# Substitutions in a minibinder against a YbaK/EbsC family protein

The starting design is a 66-residue minibinder directed at a YbaK/EbsC family protein. All structures and binding effects described here are computed, not measured.

Target sequence: MNLAAFLVSHKIYFEFLEKRSTHHAQEAALATGLDLSQIVKSIVFLDQESKPLLAVVQGDRNVSRHKLERCSGSKSVRVAAADIAEQVTGYPTGGIPPVGLKKKLPVFIDEGVMRQEYVWCGGGARTKLVRLKTEDIARLSDATVCDISIIDQ

Starting design: VEIKRYELEELIQVPRKNKKGEEVENYLVKFKDENGEIREKEFSGIRIIVYPDKELILIPSKEAEQ

Predicted structure:
């Protein structure tokens, strides 16, 4: 998959930022100096039939399995293994964007993400972030916006 | 900071391997320079901003070597 080509073809604002290779949002925040709440995580889950779905939450929050099940109508969900997440999305874990994915899958965006005008996402590689408008993310991914996160404090 | 402004024609990420053998993504950028000439260059270690009207802003730390 080629995220940059996808973004250009849709004629939206975007900004790529390079950083050292990182796997987790906390590391990405440290590498860039960005506020962790402004970085989003795109996490692949599998439902009870092993069908993929994508959850998008802020970096300082976790996905609530229960809330995601309720929002998606799934009986159960589990985090996909890294190799499966990469196969489904076409991007490495730690670099998965919320748009421009290899396979079409249902996307669920946490309400907290949509309260921000812009967020930083996986930029298609562990060395990249991309800044996007949240409205563009929701539109281009055909996402369902719902409450799916929990503060793990 | 060296800020370069161009008109974007095409932008794609290309798979490469760094000196450690790790897979990375570079940018292959096709753009119209200030003289209206089409240029194609590959970049790494660069900040890229694109607006809906195809304004391209490059803030390079280093250009990719060929």
């Amino acid at each position: 998959m080629n995220l940059a080509a996808f973004l250009v073809s849709h004629k939206i604002y975007f900004e790529f930022l390079e950083k050292r290779s990182t796997h987790h949002a906390q590391e990405a925040a440290l590498a860039t100096g960005l506020d962790l709440s402004q970085i989003v995580k795109s996490i692949v889950f599998l439902d009870q039939e092993s069908k993929p779905l994508l959850a998008v939450v802020q970096g300082d929050r976790n996905v609530s399995r229960h809330k995601l099940e309720r929002c998606s109508g799934s009986k159960s969900v589990r985090v996909a293994a890294a190799d499966i997440a990469e196969q489904v999305t076409g991007y490495p874990t730690g670099g998965i964007p919320p748009v421009g994915l290899k396979k079409k899958l249902p996307v669920f965006i946490d309400e907290g993400v949509m309260r921000q005008e812009y967020v930083w996402c996986g930029g298609g590689a562990r060395t990249k972030l991309v800044r996007l408008k949240t409205e563009d993310i929701a539109r281009l991914s055909d996402a369902t916006v719902c409450d799916i996160s929990i503060i793990d404090q | 900071v060296e800020i370069k402004r161009y008109e974007l024609e095409e932008l794609i990420q290309v798979p490469r391997k760094n000196k450690k053998g790790e897979e990375v993504e570079n940018y292959l950028v096709k753009f119209k320079d200030e003289n209206g000439e089409i240029r194609e260059k590959e970049f790494s270690g660069i900040r890229i901003i694109v607006y809906p009207d195809k304004e391209l802003i490059l803030i390079p730390s280093k250009e990719a070597e060929q």

The binder's fourth strand pairs with a target strand, Ile48 and Val50 making backbone hydrogen bonds to target Phe16 and Phe14. Its first strand lies against the target's N-terminal helix, and its second reaches target Lys128. Each round is compared with the parent sequence, the best design up to that point.

## Round 1

Leucine 8 to lysine is combined with leucine 11 to phenylalanine. Binder Leu8 touches target Val8, while Leu11 contacts target Ala4, Val8 and Phe14. The variant's engagement with the target likely fades sharply, and no reliable pose emerges. Added charge or bulk could disrupt this nonpolar patch, but the effects cannot be separated.

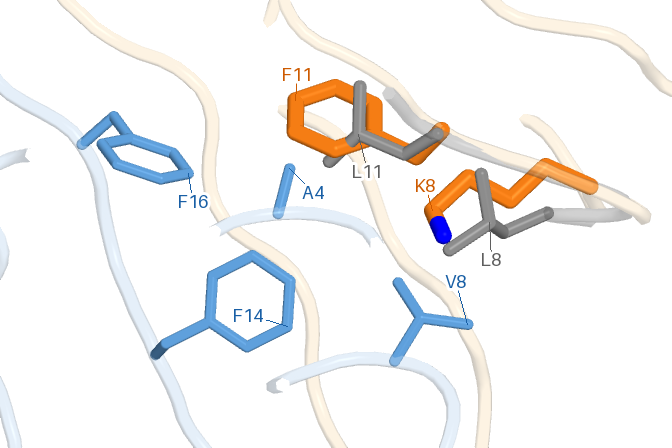
Leucine 8 to lysine and leucine 11 to phenylalanine, with old side chains gray, new ones orange, and target Ala4, Val8, Phe14 and Phe16 blue. These views use one predicted model apiece and draw its polar contacts as dashes; only those that persist from model to model count as bonds in the text.

## Round 2

Isoleucine 48 to lysine alters a residue whose backbone pairs with target Phe16. The predicted effect is to reduce binding greatly, leaving no dependable placement. Lysine, charged and unbranched, may support the pairing strand poorly.

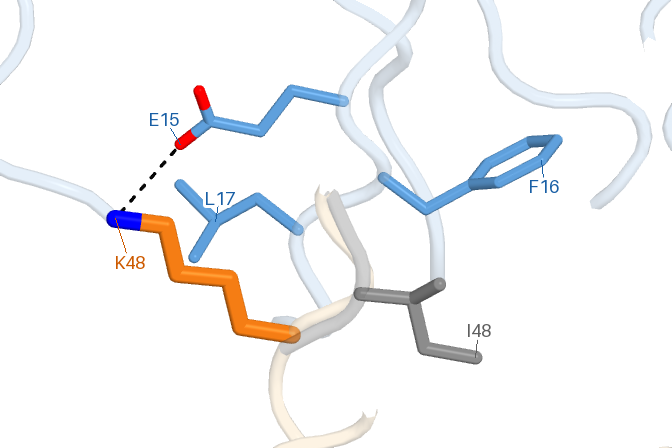
Isoleucine 48 to lysine, beside target Glu15, Phe16 and Leu17.

## Round 3

Valine 50 to isoleucine enlarges a residue that meets target Phe14 through both backbone and side chain. Relative to the parent sequence, the variant probably binds far worse. Its position is unresolved, suggesting little room for even one more carbon.

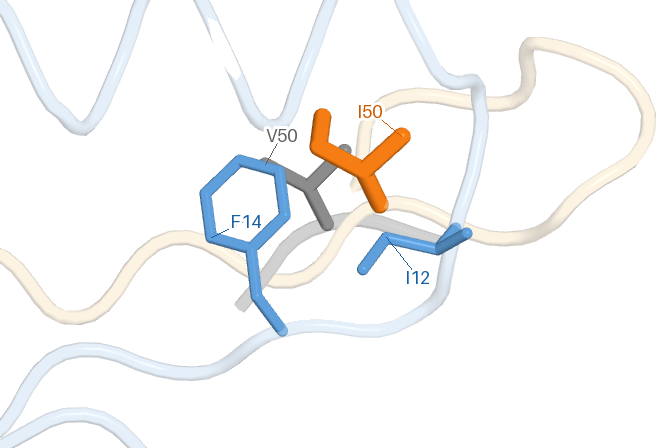
Valine 50 to isoleucine, near target Ile12 and Phe14.

## Round 4

Isoleucine 12 to leucine accompanies tyrosine 27 to phenylalanine. Binder Ile12 touches target Asn2; Tyr27 contacts target Phe16, Glu18 and Lys128, hydrogen bonding to the last. With both substitutions, predicted affinity rises, and this becomes the parent sequence.

Leu12 only grazes target Asn2, Ala4 and Ala5, while Phe27 retains the Phe16 and Lys128 packing. Binder Gln13 gains contact with target Phe16, and Glu25 forms a salt bridge to Lys128. These adjustments may help, but neither substitution can be credited alone.

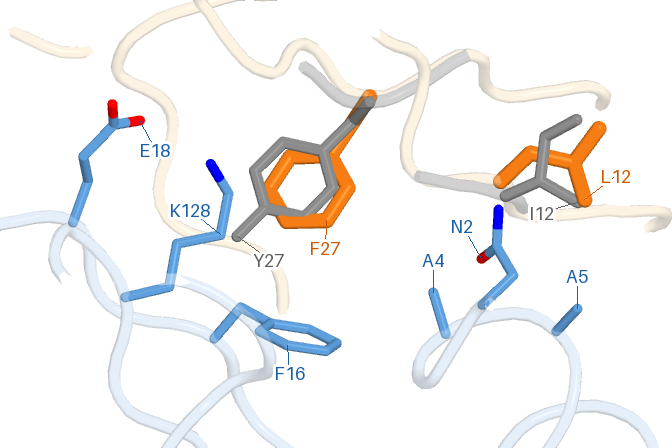
Isoleucine 12 to leucine and tyrosine 27 to phenylalanine, with target Asn2, Ala4, Ala5, Phe16, Glu18 and Lys128.

## Round 5

Leucine 11 to histidine changes the side chain lying against target Ala4, Val8 and Phe14. According to the structural model, binding decreases greatly, with no trustworthy pose. A polar ring probably suits this hydrophobic surface poorly.

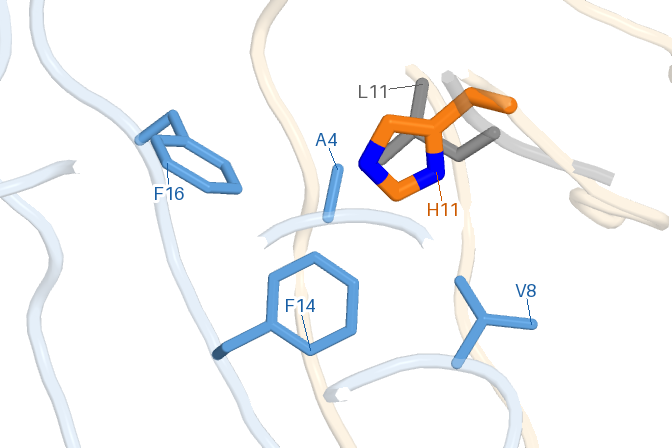
Leucine 11 to histidine, laid onto the earlier design's pose, with target Ala4, Val8, Phe14 and Phe16.

## Round 6

Isoleucine 48 to methionine returns to the backbone partner of target Phe16. Engagement with the target likely weakens severely, and the complex is poorly defined. Hydrophobicity alone seems insufficient: like lysine, methionine lacks the β-branching that favors strands.

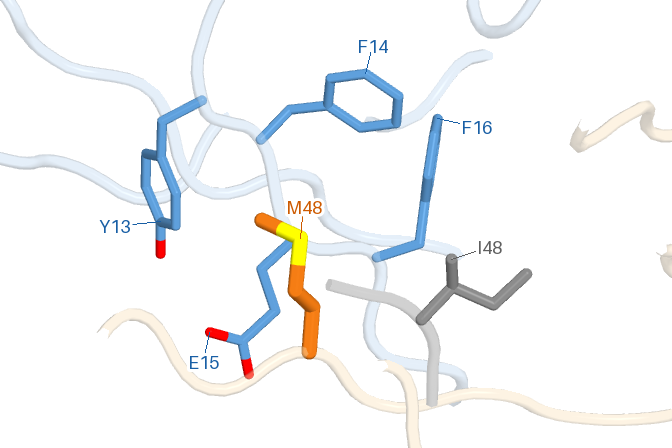
Isoleucine 48 to methionine, laid onto the earlier design's pose, beside target Tyr13 through Phe16.

## Round 7

Leucine 11 to asparagine puts an amide where leucine meets target Ala4, Val8 and Phe14. Its computed effect is a large reduction in binding, without a settled pose. Asparagine is close to leucine in shape, so polarity is the likely problem.

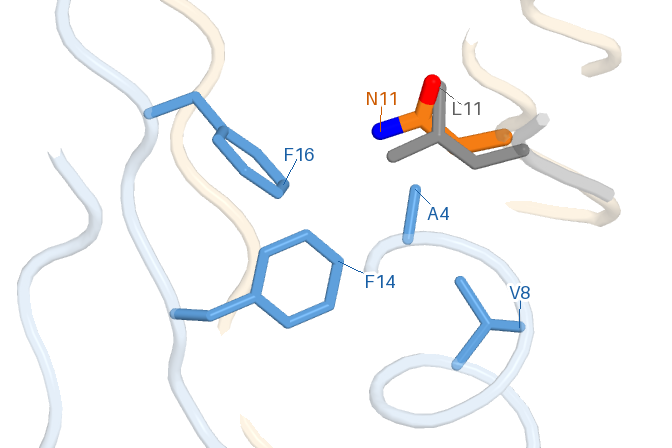
Leucine 11 to asparagine, with target Ala4, Val8, Phe14 and Phe16.

## Round 8

Isoleucine 49 to phenylalanine replaces a side chain resting on target Tyr13 and Glu15. Compared with the parent sequence, the variant probably binds much more weakly. It cannot be placed reliably, perhaps because the ring crowds the paired strands.

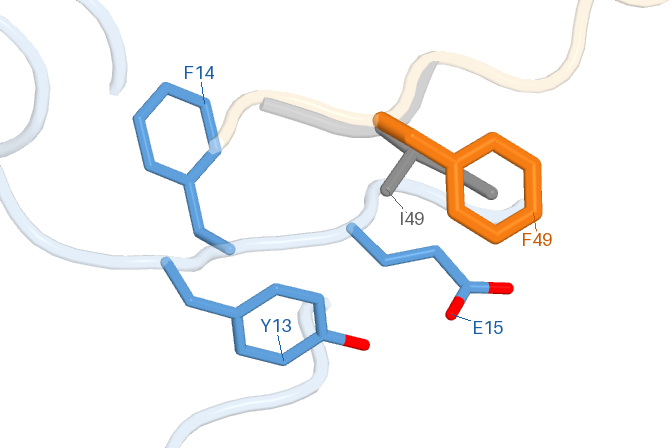
Isoleucine 49 to phenylalanine, opposite target Tyr13, Phe14 and Glu15.

## Round 9

Proline 52 to leucine affects the loop after the fourth strand, where proline contacts target Ile12 and Tyr13. With leucine installed, predicted affinity falls steeply and no clear binding mode remains. Proline's compact, rigid ring may hold the loop against the target.

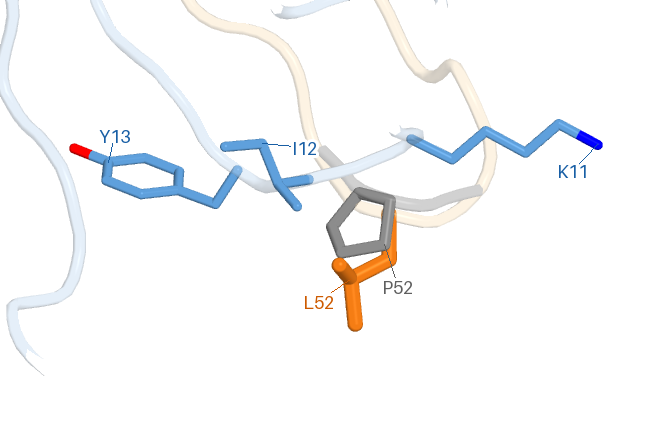
Proline 52 to leucine, near target Lys11, Ile12 and Tyr13.

## Round 10

Leucine 11 to tyrosine introduces a phenol at the contact with target Ala4, Val8 and Phe14. The model indicates a large decrease in binding and offers no credible pose. Together with the earlier variants, this suggests that the site needs a nonpolar side chain of moderate size.

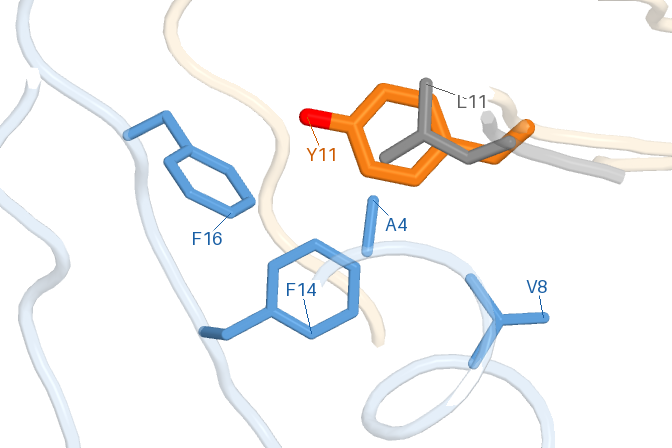
Leucine 11 to tyrosine, with target Ala4, Val8, Phe14 and Phe16.

## Round 11

Glutamate 25 to threonine changes a residue that touches target Ala125 and holds target Lys128 by a salt bridge and a backbone hydrogen bond. The variant's engagement likely intensifies, and it is carried forward.

Thr25 keeps the backbone bond and packs against Lys128. The salt bridge and Ala125 contact disappear, as does a backbone bond from binder Gly45 to target Glu18. Threonine's preference for strands may outweigh these losses.

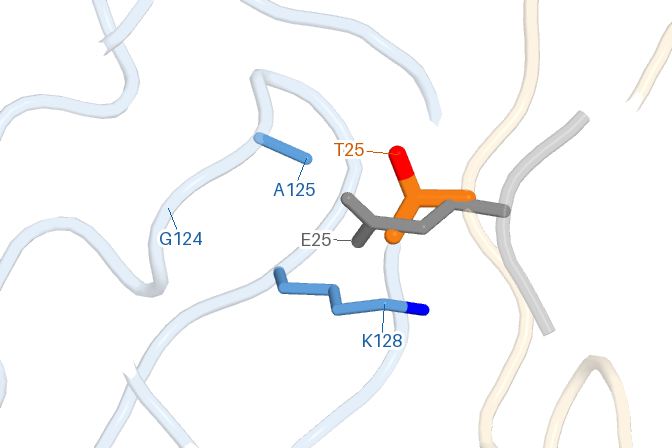
Glutamate 25 to threonine, with target Gly124, Ala125 and Lys128.

## Round 12

Lysine 4 to methionine alters a first-strand residue with no persistent target contact. The predicted effect is to improve binding, and the variant becomes the parent sequence. Met4 makes no lasting contact either, so the interface does not explain the gain.

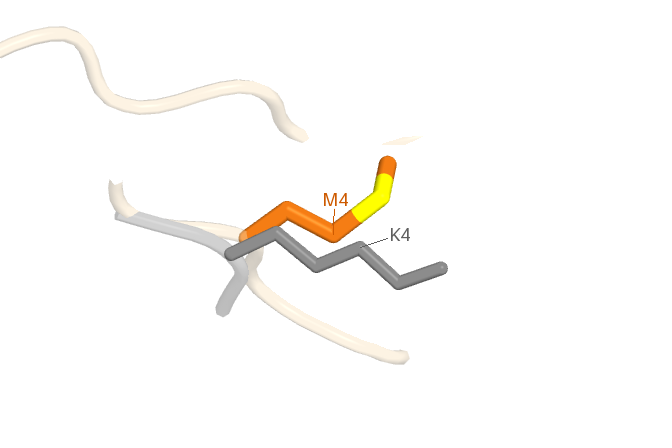
Lysine 4 to methionine, with no target residue close enough to draw.

## Round 13

Phenylalanine 27 to tyrosine restores the hydroxyl on the ring contacting target Phe16 and Lys128. The variant probably binds about as well as the parent sequence, which is retained.

Tyr27 makes the same contacts without recovering its original hydrogen bond. Binder Leu11 gains contact with target Phe16, while Gln13 loses its bonds to the backbone of target Leu3 and Ala4. The ring appears to matter more than the hydroxyl.

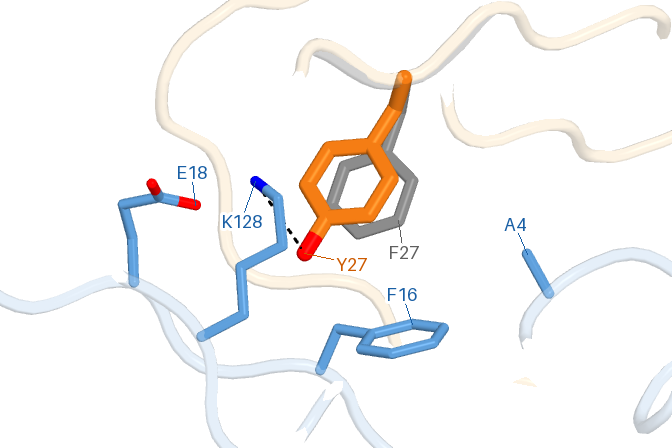
Phenylalanine 27 to tyrosine, with target Ala4, Phe16, Glu18 and Lys128.

## Round 14

Arginine 47 to isoleucine replaces a residue that forms a salt bridge with target Glu15 and touches target Leu17. With isoleucine in place, predicted affinity drops markedly. Ile47 contacts both residues, and binder Gly45 regains its bond to target Glu18, but these apparently cannot replace the charge pair.

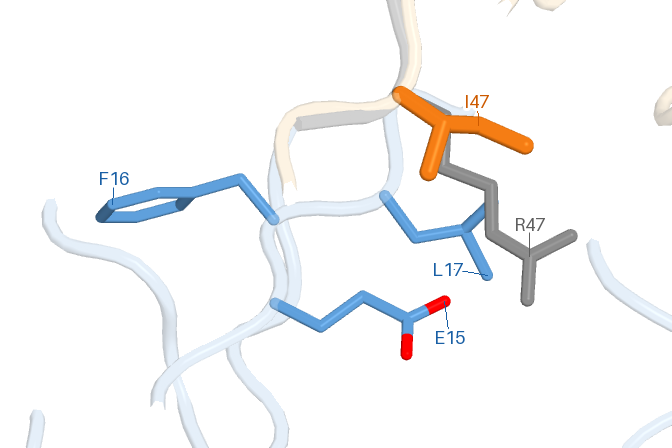
Arginine 47 to isoleucine, beside target Glu15, Phe16 and Leu17.

## Round 15

Glutamate 7 to glutamine is paired with isoleucine 48 to valine. Binder Glu7 has no sustained target contact, and Ile48 pairs with the backbone of target Phe16. According to the model, binding is essentially unaffected, so the parent sequence stands. Gln7 likewise makes no stable contact, and Val48 preserves the pairing.

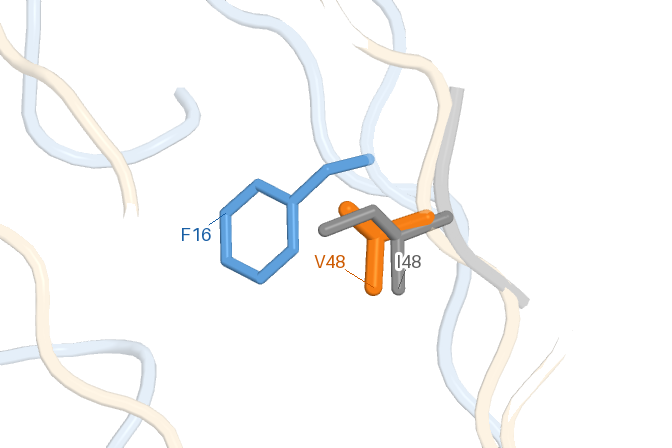
Isoleucine 48 to valine, next to target Phe16.

## Round 16

Isoleucine 48 to valine is now made alone, opposite target Phe16. Engagement likely remains steady, and the substitution is not adopted. The backbone pairing persists. Since valine is tolerated where lysine and methionine are not, β-branching is the plausible requirement.

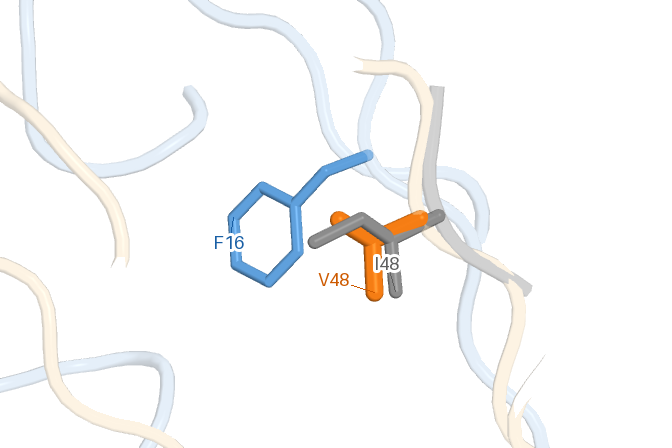
Isoleucine 48 to valine as a single substitution, with target Phe16.

## Round 17

Isoleucine 49 to tyrosine revisits the contact with target Tyr13 and Glu15. The expected effect is to reduce binding substantially, and no convincing pose is found. As with phenylalanine, an aromatic ring is probably too bulky or too weak a support for this strand.

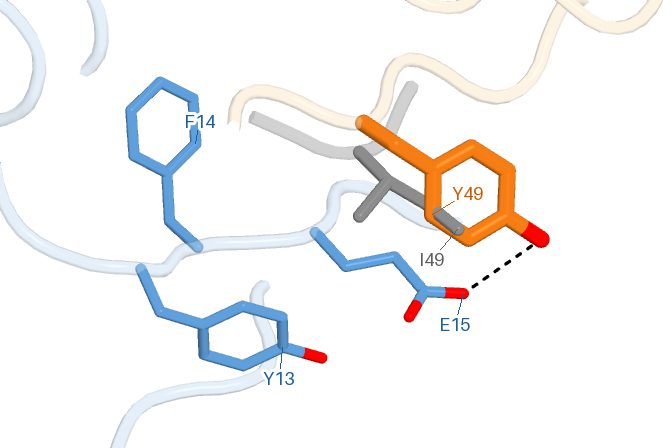
Isoleucine 49 to tyrosine, opposite target Tyr13, Phe14 and Glu15.

## Final design and target preferences

The best design comes from round 12 and carries Met4, Leu12, Thr25 and Phe27. It is predicted to bind far better than the starting design, through a well-defined interface.

Final design: VEIMRYELEELLQVPRKNKKGEEVTNFLVKFKDENGEIREKEFSGIRIIVYPDKELILIPSKEAEQ

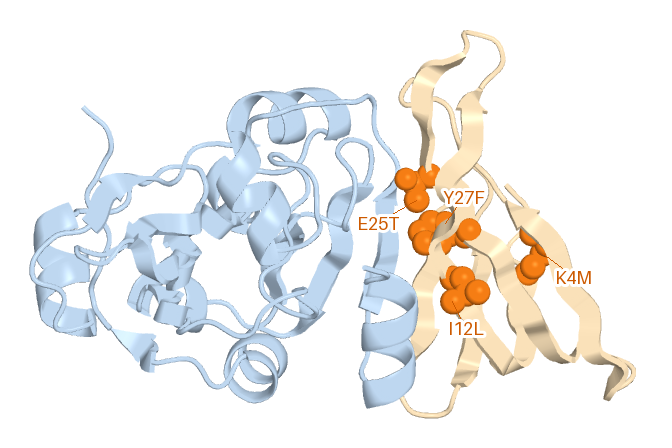
The final complex, with the target pale blue, the binder pale orange and side chains that differ from the start as orange spheres.

The predictions favor a binder strand paired with target Phe14 and Phe16 and built from β-branched residues: isoleucine or valine at 48, isoleucine at 49 and valine at 50. Arg47 at one end complements target Glu15, and Pro52 at the other fits against target Ile12 and Tyr13. Against the target's helix, they favor leucine at binder position 11, supported by Leu8 and by Gln13, which hydrogen bonds to the target backbone but was never varied. Near target Lys128, threonine is preferred to glutamate at 25, and either phenylalanine or tyrosine serves at 27. Met4 is favored for reasons the contacts do not reveal.

The predictions argue against polar or aromatic residues at binder position 11, long unbranched side chains at 48, aromatic rings at 49, extra bulk at 50, and loss of the charge at 47 or the proline at 52.